Substitutions in a nanobody against glutaredoxin 3

The target was glutaredoxin 3 from Alphaproteobacteria: MQIEIFTGPGCGYCERAKALLTRRGLDFRERDMSDPAVRAEFAERLPRQKAIPQIFIDGAHIGGFEDLEIRLG

The starting binder was a 118-residue nanobody (VHH): QVQLVQSGGGLVQAGGSLRLSCAASVRLSSIDYMGWYRQAPGKQRELVADISGDGRTNYADSGKGRFTISRDNAKNTVYLQMNRLKPEDTAVYYCHALAFGDKSIWAWGQGTQVTVSS

Folding the sequences together gives this model.
Amino acid sequence: MQIEIFTGPGCGYCERAKALLTRRGLDFRERDMSDPAVRAEFAERLPRQKAIPQIFIDGAHIGGFEDLEIRLG
Amino acid sequence: QVQLVQSGGGLVQAGGSLRLSCAASVRLSSIDYMGWYRQAPGKQRELVADISGDGRTNYADSGKGRFTISRDNAKNTVYLQMNRLKPEDTAVYYCHALAFGDKSIWAWGQGTQVTVSS
Repeated sequence: MQIEIFTGPGCGYCERAKALLTRRGLDFRERDMSDPAVRAEFAERLPRQKAIPQIFIDGAHIGGFEDLEIRLG
Repeated sequence: QVQLVQSGGGLVQAGGSLRLSCAASVRLSSIDYMGWYRQAPGKQRELVADISGDGRTNYADSGKGRFTISRDNAKNTVYLQMNRLKPEDTAVYYCHALAFGDKSIWAWGQGTQVTVSS
């Protein structure tokens, strides 16, 4: 299972998402939006999203923290 | 919620200039990054330029040396000055803003068409 999460500084929902993944023993790759290359990739892959975090599982976009909770439920 | 209202754009001859404007519904000091992306038909949205809350600028290679991003805090507005325009600059230009917070916000403007004729 390959998990990728877009995050940013001071993002409480991002920390909650990472804590959930960690509690489930799931590794993930964090993509920090303070990096301009990460912002450009976010805009390219997710042109209609309005919030972070945003999570991908095995290349499929699943959504934000609430969607992750439902998925891992 | 951050709302972005774009103005400027239109039809211009190659070699001409345009200034795009993007007004924010909040003070610019509360926005961490603001700027423009563009999207030509059949292509992905690509970065043009952005400016940080403390004034640091970042330019994509395609417009470097021709485009200048700036901000006016009194008007809550960011500007993109585009000089020496080329037909390949033809695209819809989207203003964006990113504000970090508990649930960080990534906002987009409505889009402004820029058409550069030869």

The site took in the target's Gly8 to Tyr13 stretch, Met33, a helix carrying Arg39, Phe42 and Ala43, and a loop from Leu46 to Ile52. The nanobody met it mostly through CDR3, with CDR1, CDR2 and framework residues lying against the helix. Numbering is sequential along each chain and follows no antibody scheme. All structures and changes in binding described here were computed, not measured.

1. The first mutant changed three binder CDR3 residues: leucine 98 to glutamate, aspartate 102 to glutamate and serine 104 to threonine. Leu98 had rested on target Met33 and Arg39, while Asp102 and Ser104 made backbone hydrogen bonds to the target's Gly10 to Tyr13 stretch and Ile52, respectively. All told, this variant was predicted to bind much more weakly than the start. It could not be placed reliably on the target. A charge beside Met33 may have been costly, but the three effects could not be separated.

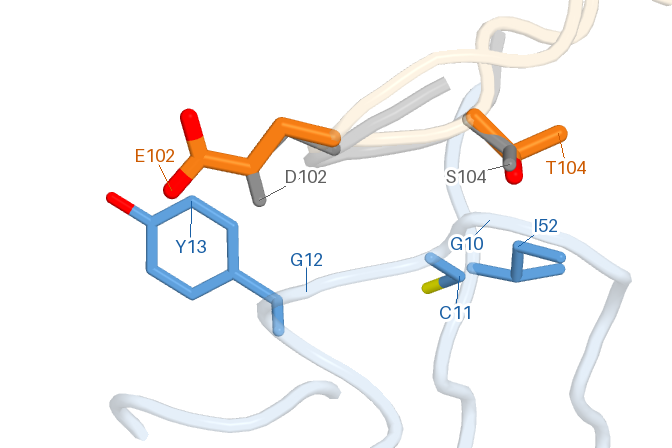
Aspartate 102 to glutamate and serine 104 to threonine, laid onto the earlier pose near target Gly10 to Tyr13 and Ile52, with old side chains gray, new ones orange and target residues blue. Here and below, any dashes link polar atoms that lie close in one sampled model; the text goes by what most predictions agree on, which may be fewer bonds.

2. Next came tryptophan 106 to leucine, also in CDR3. The indole had touched target Met33, Arg39, Phe42 and Lys50, and the backbone was hydrogen-bonded to Lys50. With Leu106, the binder was predicted to grip the target better, and it became the running best. Leucine kept the backbone bond and the Phe42 and Lys50 contacts, trading Met33 and Arg39 for target Ala51. A smaller side chain probably sat more comfortably against this loop.

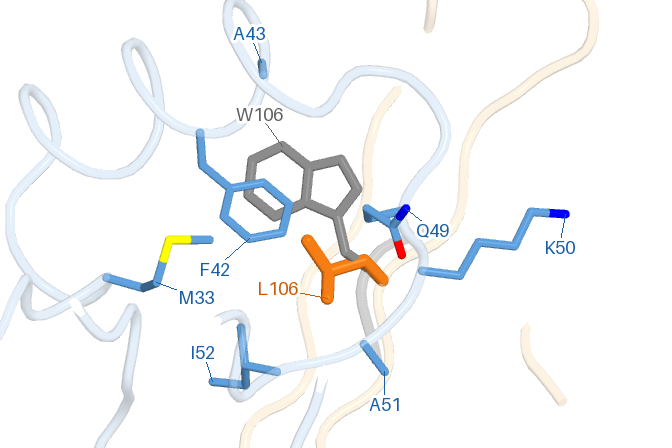
Tryptophan 106 to leucine, with target Met33, Phe42, Lys50 and Ala51.

3. In CDR2, asparagine 58 to histidine replaced a residue that lay against target Pro36. As for binding, the prediction was about level with the running best, so Asn58 stayed. Histidine leaned on the same proline, which suggests that either side chain could supply this contact.

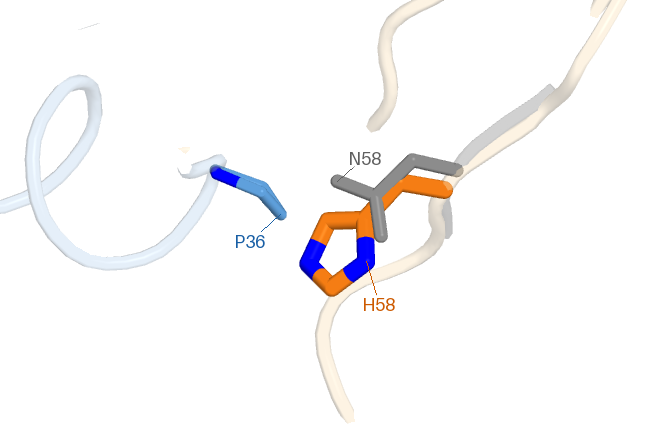
Asparagine 58 to histidine, beside target Pro36.

4. Glycine 101 to tyrosine put a ring where CDR3 had only brushed target Pro9 to Gly12. All told, the Tyr101 variant was computed to bind far more weakly and was dropped. The tyrosine merely grazed target Gly10 and Cys11, and binder Asp102 lost a hydrogen bond to the target's Gly12 backbone. Glycine likely allowed a close approach or a backbone turn that tyrosine did not.

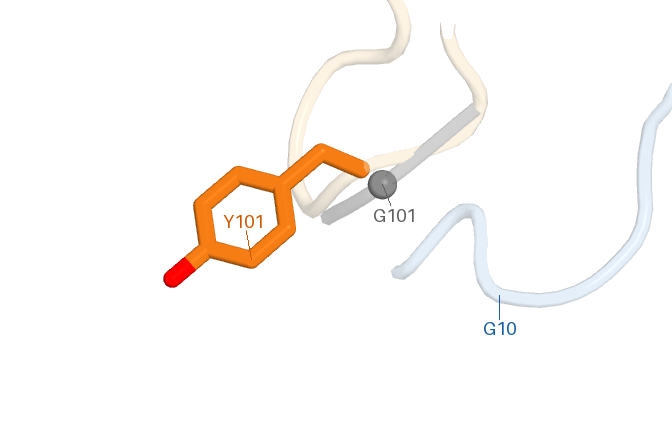
Glycine 101 to tyrosine, beside target Gly10.

5. Leucine 106 to tyrosine changed the binder side chain lying against target Phe42, Lys50 and Ala51. With tyrosine there, the modelled grip was much worse, and Leu106 stayed. Tyr106 held the backbone bond to Lys50 and reached target Met33 but lost Ala51. Tryptophan had shown a similar pattern, so large aromatics seemed to fit poorly, although the contacts did not explain the size of the drop.

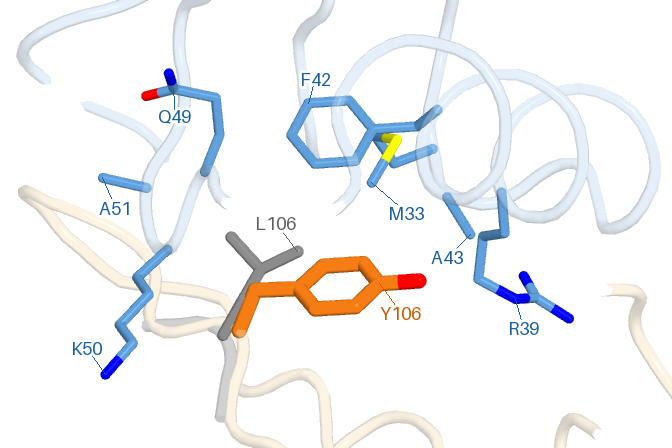
Leucine 106 to tyrosine, with target Met33, Phe42, Lys50 and Ala51.

6. This mutant combined tyrosine 33 to phenylalanine in CDR1 with aspartate 102 to glycine and isoleucine 105 to leucine in CDR3. Tyr33 had touched target Ser34 and Arg39, Asp102 had hydrogen-bonded to target Gly10 and Gly12, and Ile105 had skimmed target Lys50. The trio was predicted to bind more loosely and was not kept. Phe33 and Leu105 matched the old contacts, but Gly102 made no lasting contact, and binder Trp108 lost its hydrogen bond to the target's Pro47 backbone. That made position 102 the likeliest cause, without isolating it.

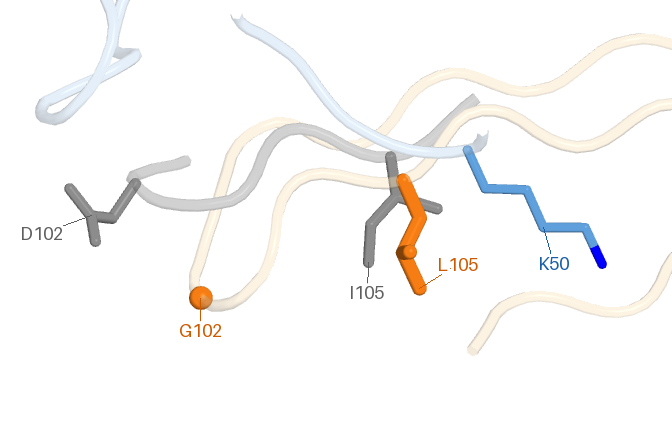
Aspartate 102 to glycine and isoleucine 105 to leucine, with target Lys50 and the old binder laid onto the new pose.

7. Tyrosine 33 to serine, aspartate 50 to tryptophan and asparagine 58 to valine came together across CDR1 and CDR2. Asp50 had formed a salt bridge with target Arg39, Tyr33 had lain on that arginine and target Ser34, and Asn58 on target Pro36. All told, the variant was expected to bind far more weakly and was discarded. No dependable complex emerged, plausibly because Arg39 lost both its countercharge and its aromatic neighbor.

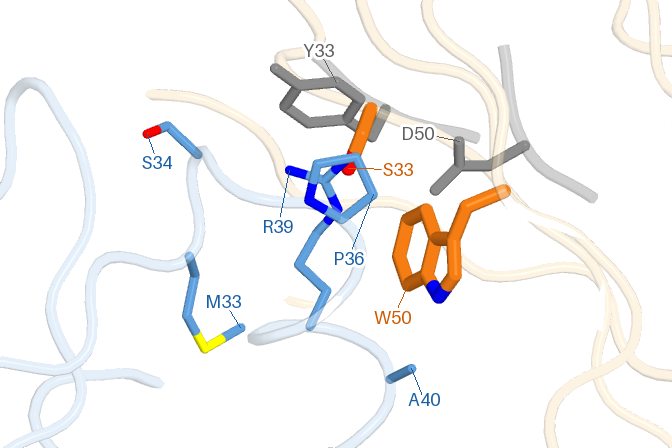
Tyrosine 33 to serine and aspartate 50 to tryptophan, with target Ser34, Pro36 and Arg39.

8. Phenylalanine 100 to methionine replaced the CDR3 ring that sat among target Gly8, Pro9, Met33 and Ile52. With Met100, the binder was predicted to grip far worse, so Phe100 stayed. The bound geometry was too uncertain to read. Methionine is also hydrophobic, so the patch seemed to need the flat, rigid shape of a ring as well.

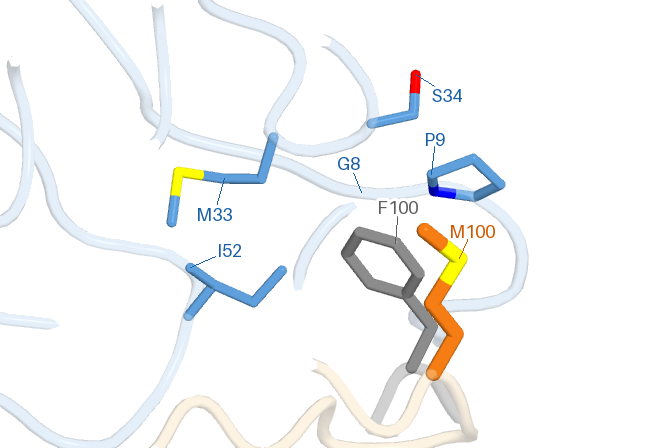
Phenylalanine 100 to methionine, with target Gly8, Pro9, Met33 and Ile52.

9. The substitutions here were tyrosine 33 to asparagine, leucine 98 to alanine and leucine 106 to isoleucine. On the target, Tyr33 had covered Ser34 and Arg39, Leu98 had covered Met33 and Arg39, and Leu106 had met Phe42, Lys50 and Ala51. For this set, computed binding was far looser, and the running best stood. There was no trustworthy structure to inspect. Shortening two side chains around Arg39 probably removed useful packing, though isoleucine's branching could also have mattered.

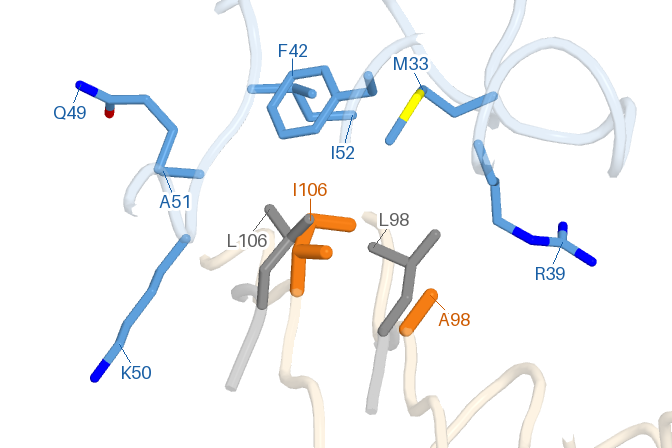
Leucine 106 to isoleucine and leucine 98 to alanine, with target Met33, Arg39, Phe42 and Lys50.

10. Phenylalanine 100 to tyrosine added a hydroxyl to the ring facing target Gly8, Pro9, Met33 and Ile52. All told, the Tyr100 variant was predicted to bind more weakly and was set aside. It hydrogen-bonded to the target's Ser34 backbone but left Met33 and Ile52. Elsewhere, binder Gln44 gained a hydrogen bond to target Glu44, while binder Leu98 came off target Arg39 and binder Asp102 lost a bond to target Gly12. The new polar contacts apparently did not repay what was lost.

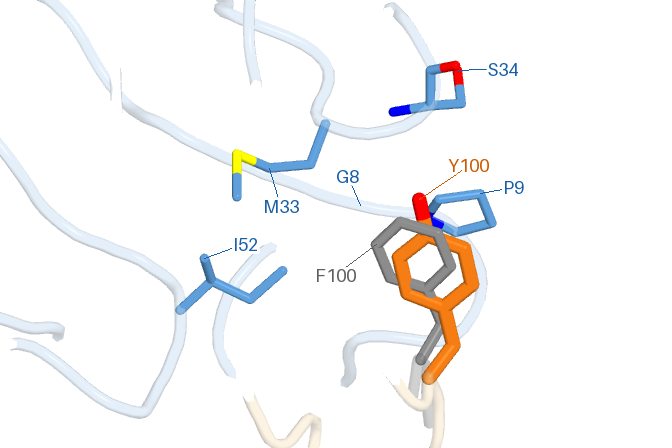
Phenylalanine 100 to tyrosine, with target Gly8, Pro9, Met33, Ser34 and Ile52.

11. Isoleucine 105 to glutamate changed a CDR3 residue with only a glancing contact to target Lys50. With Glu105, the modelled grip was better, and this became the running best, carrying Leu106 along. The glutamate also hardly reached Lys50, and binder Phe100 lost its contact with target Ile52, so the contacts did not explain the gain. Longer-range attraction to the lysine was one possibility, and better solvation of an exposed position was another.

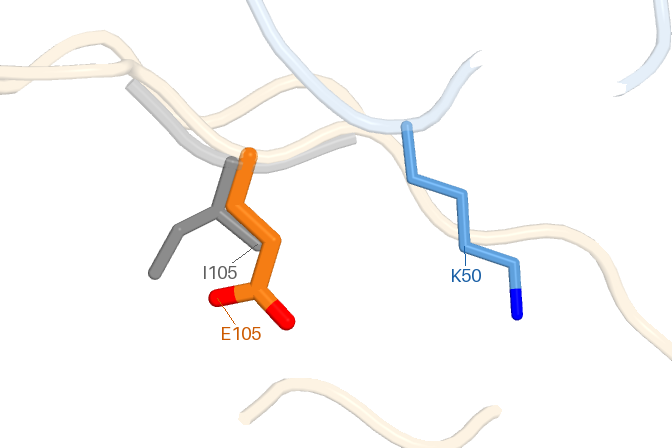
Isoleucine 105 to glutamate, near target Lys50.

12. Aspartate 50 to isoleucine put a hydrophobic residue in place of the CDR2 salt-bridge partner of target Arg39. On this substitution, the prediction was much looser binding, and Asp50 stayed. The mutant found no convincing placement, presumably because the arginine's charge was left unpaired at the interface.

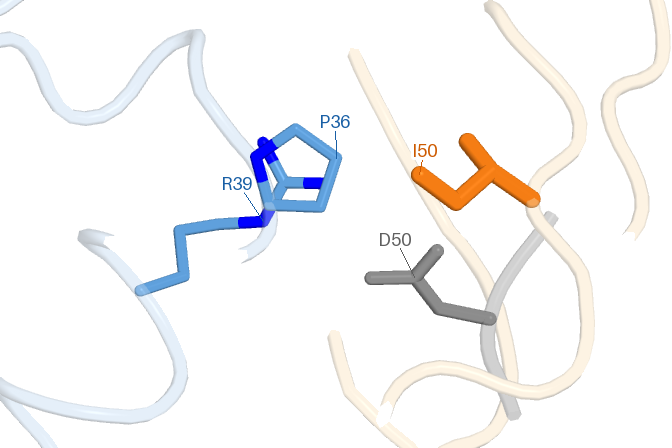
Aspartate 50 to isoleucine, with target Pro36 and Arg39.

13. Aspartate 50 to arginine reversed the charge that had paired with target Arg39. All told, the Arg50 variant was computed to bind far more weakly and was rejected. Its contacts could not be assigned with confidence, but two facing arginines would likely repel. Together with the isoleucine result, this pointed to a need for the salt bridge.

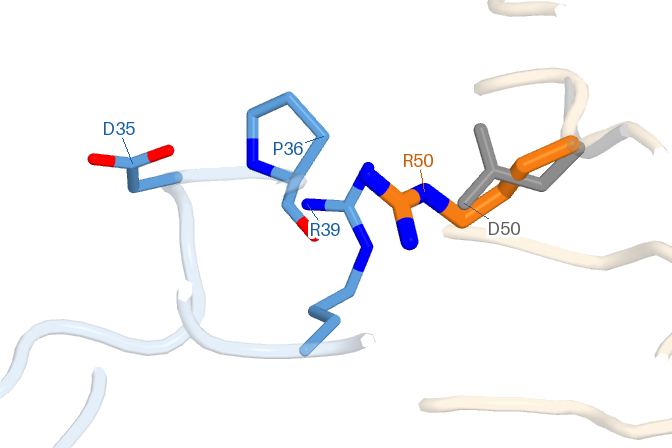
Aspartate 50 to arginine, laid onto the earlier pose beside target Asp35, Pro36 and Arg39.

14. Three CDR3 neighbors changed at once: phenylalanine 100 to lysine, glycine 101 to isoleucine and aspartate 102 to glutamine. In the running best, Phe100 touched target Gly8, Pro9, Met33 and Ser34, Gly101 skirted target Pro9 to Gly12, and Asp102 hydrogen-bonded to target Gly12 and Tyr13. With these, the binder was predicted to grip much worse, and none was kept. No clear binding mode remained. Replacing Phe100 or Gly101 alone had already been costly, so either could have contributed.

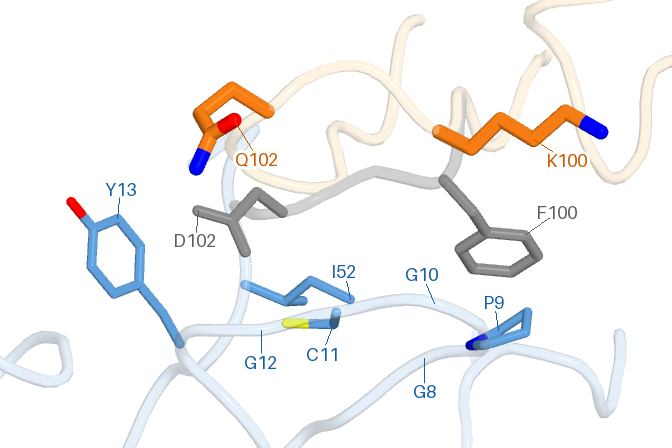
Phenylalanine 100 to lysine and aspartate 102 to glutamine, with target Gly8 to Tyr13 and Ile52.

15. This mutant had one substitution in each CDR: isoleucine 31 to lysine, asparagine 58 to histidine and leucine 106 to glutamine. Ile31 had made no consistent contact, Asn58 had touched target Pro36, and Leu106 had touched target Phe42, Lys50 and Ala51. The combination was predicted to bind far more tightly and became the running best. Lys31 reached target Pro9, and His58 stayed on Pro36. Gln106 kept the Phe42 contact and the backbone bond to Lys50, and added hydrogen bonds to the backbones of target Leu46 and Gln49. Binder Tyr37, His96 and Leu98 gained contacts with target Ala40, Ala43 and Phe42, respectively, while binder Tyr33 left target Ser34 and binder Gln44 left target Glu44. An amide satisfying the loop's backbone groups was a plausible explanation, and His58 alone had been neutral, but the shares of Lys31 and Gln106 remained unknown.

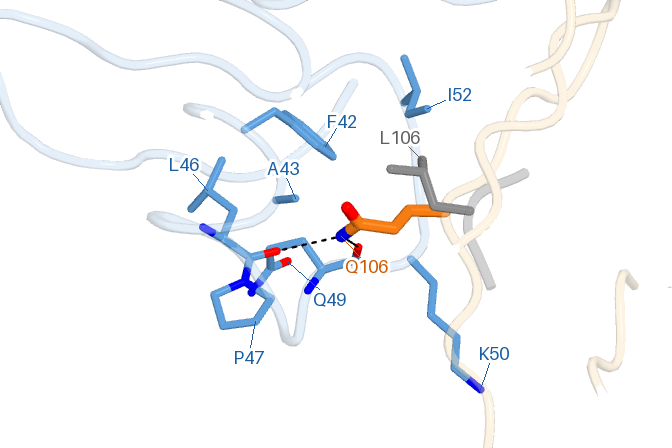
Leucine 106 to glutamine, with target Phe42, Leu46, Gln49 and Lys50.

16. Glutamine 106 to glycine removed the side chain that touched target Phe42 and bonded to target Leu46 and Gln49. All told, the Gly106 variant was expected to bind far more weakly, so Gln106 stayed. Only the backbone bond to target Lys50 survived there, and the contacts just gained by binder Tyr37, His96 and Leu98 disappeared. The glutamine therefore seemed to help seat the nanobody against the helix as well.

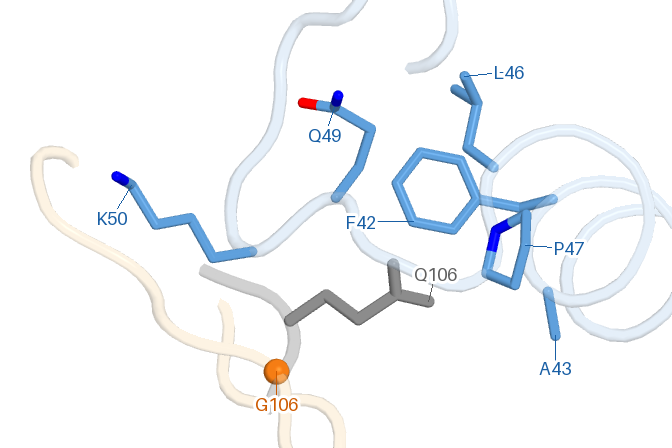
Glutamine 106 to glycine, with target Phe42, Leu46, Gln49 and Lys50.

17. Aspartate 50 to tyrosine, leucine 98 to isoleucine and glycine 101 to proline were made together. Asp50 had paired with target Arg39, Leu98 had nestled among target Met33, Arg39 and Phe42, and Gly101 by now had a backbone hydrogen bond to target Gly12. With all three, the computed grip was far worse, and the running best was unchanged. The complex could not be modelled reliably. Losing the salt bridge might have been enough, though proline also restricts the backbone and lacks an amide hydrogen.

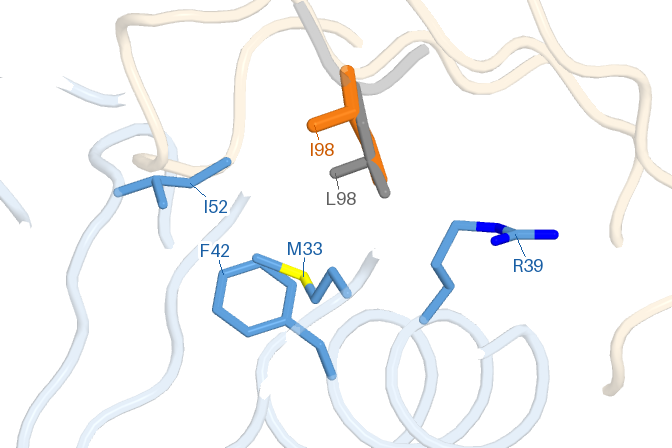
Leucine 98 to isoleucine, laid onto the earlier pose with target Met33, Arg39, Phe42 and Ile52.

18. Glutamine 106 to serine put a shorter polar residue where glutamine had reached target Phe42, Leu46 and Gln49. As for Ser106, predicted binding was looser, and it was not kept. Serine touched target Phe42 and Lys50 and retained the backbone bond, but made neither bond to Leu46 or Gln49, and binder His96 lost target Ala43. It was probably too short to span the gap, though it cost less than glycine.

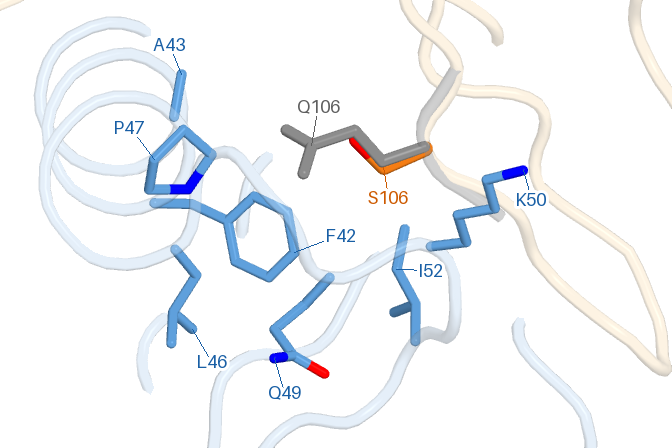
Glutamine 106 to serine, with target Phe42, Leu46, Gln49 and Lys50.

The best design overall was mutant 15, which had a confidently modelled interface and was predicted to bind far better than the start. It carried isoleucine 31 to lysine, asparagine 58 to histidine, isoleucine 105 to glutamate and tryptophan 106 to glutamine.

Its sequence was: QVQLVQSGGGLVQAGGSLRLSCAASVRLSSKDYMGWYRQAPGKQRELVADISGDGRTHYADSGKGRFTISRDNAKNTVYLQMNRLKPEDTAVYYCHALAFGDKSEQAWGQGTQVTVSS

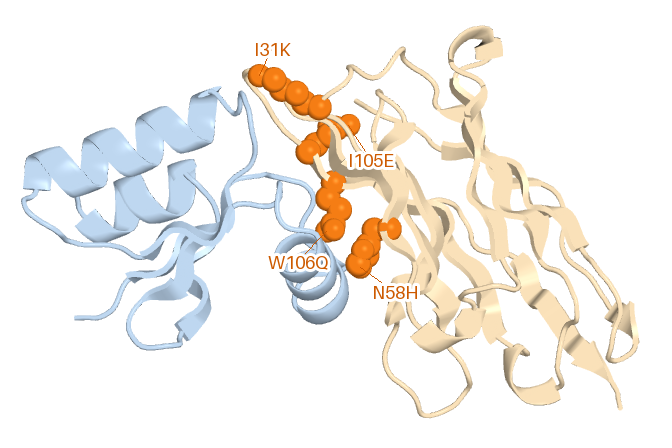
The whole final complex, with the target pale blue, the binder pale orange and the side chains that differ from the start as orange spheres.

Against this target, the predictions favored a binder that surrounded target Arg39, with Asp50 supplying the countercharge and Tyr33 and Leu98 the packing, although those last two were never changed alone. In CDR3 they favored a plain phenyl ring at 100 for the target's Pro9 and Met33 patch, and glycine at 101. The backbones of binder Asp102 and Ser104 paired with target Gly12, Tyr13 and Ile52 in the best model.

At binder position 106, the best predicted design had glutamine, long enough to lie on target Phe42 and polar enough to bond to the loop backbone beyond it. Glutamate was preferred to isoleucine at 105, position 58 accepted asparagine or histidine, and the benefit of Lys31 was never isolated. The predictions argued against hydrophobic or positive residues at 50, methionine or tyrosine at 100, bulk at 101, and both large aromatics and very short side chains at 106.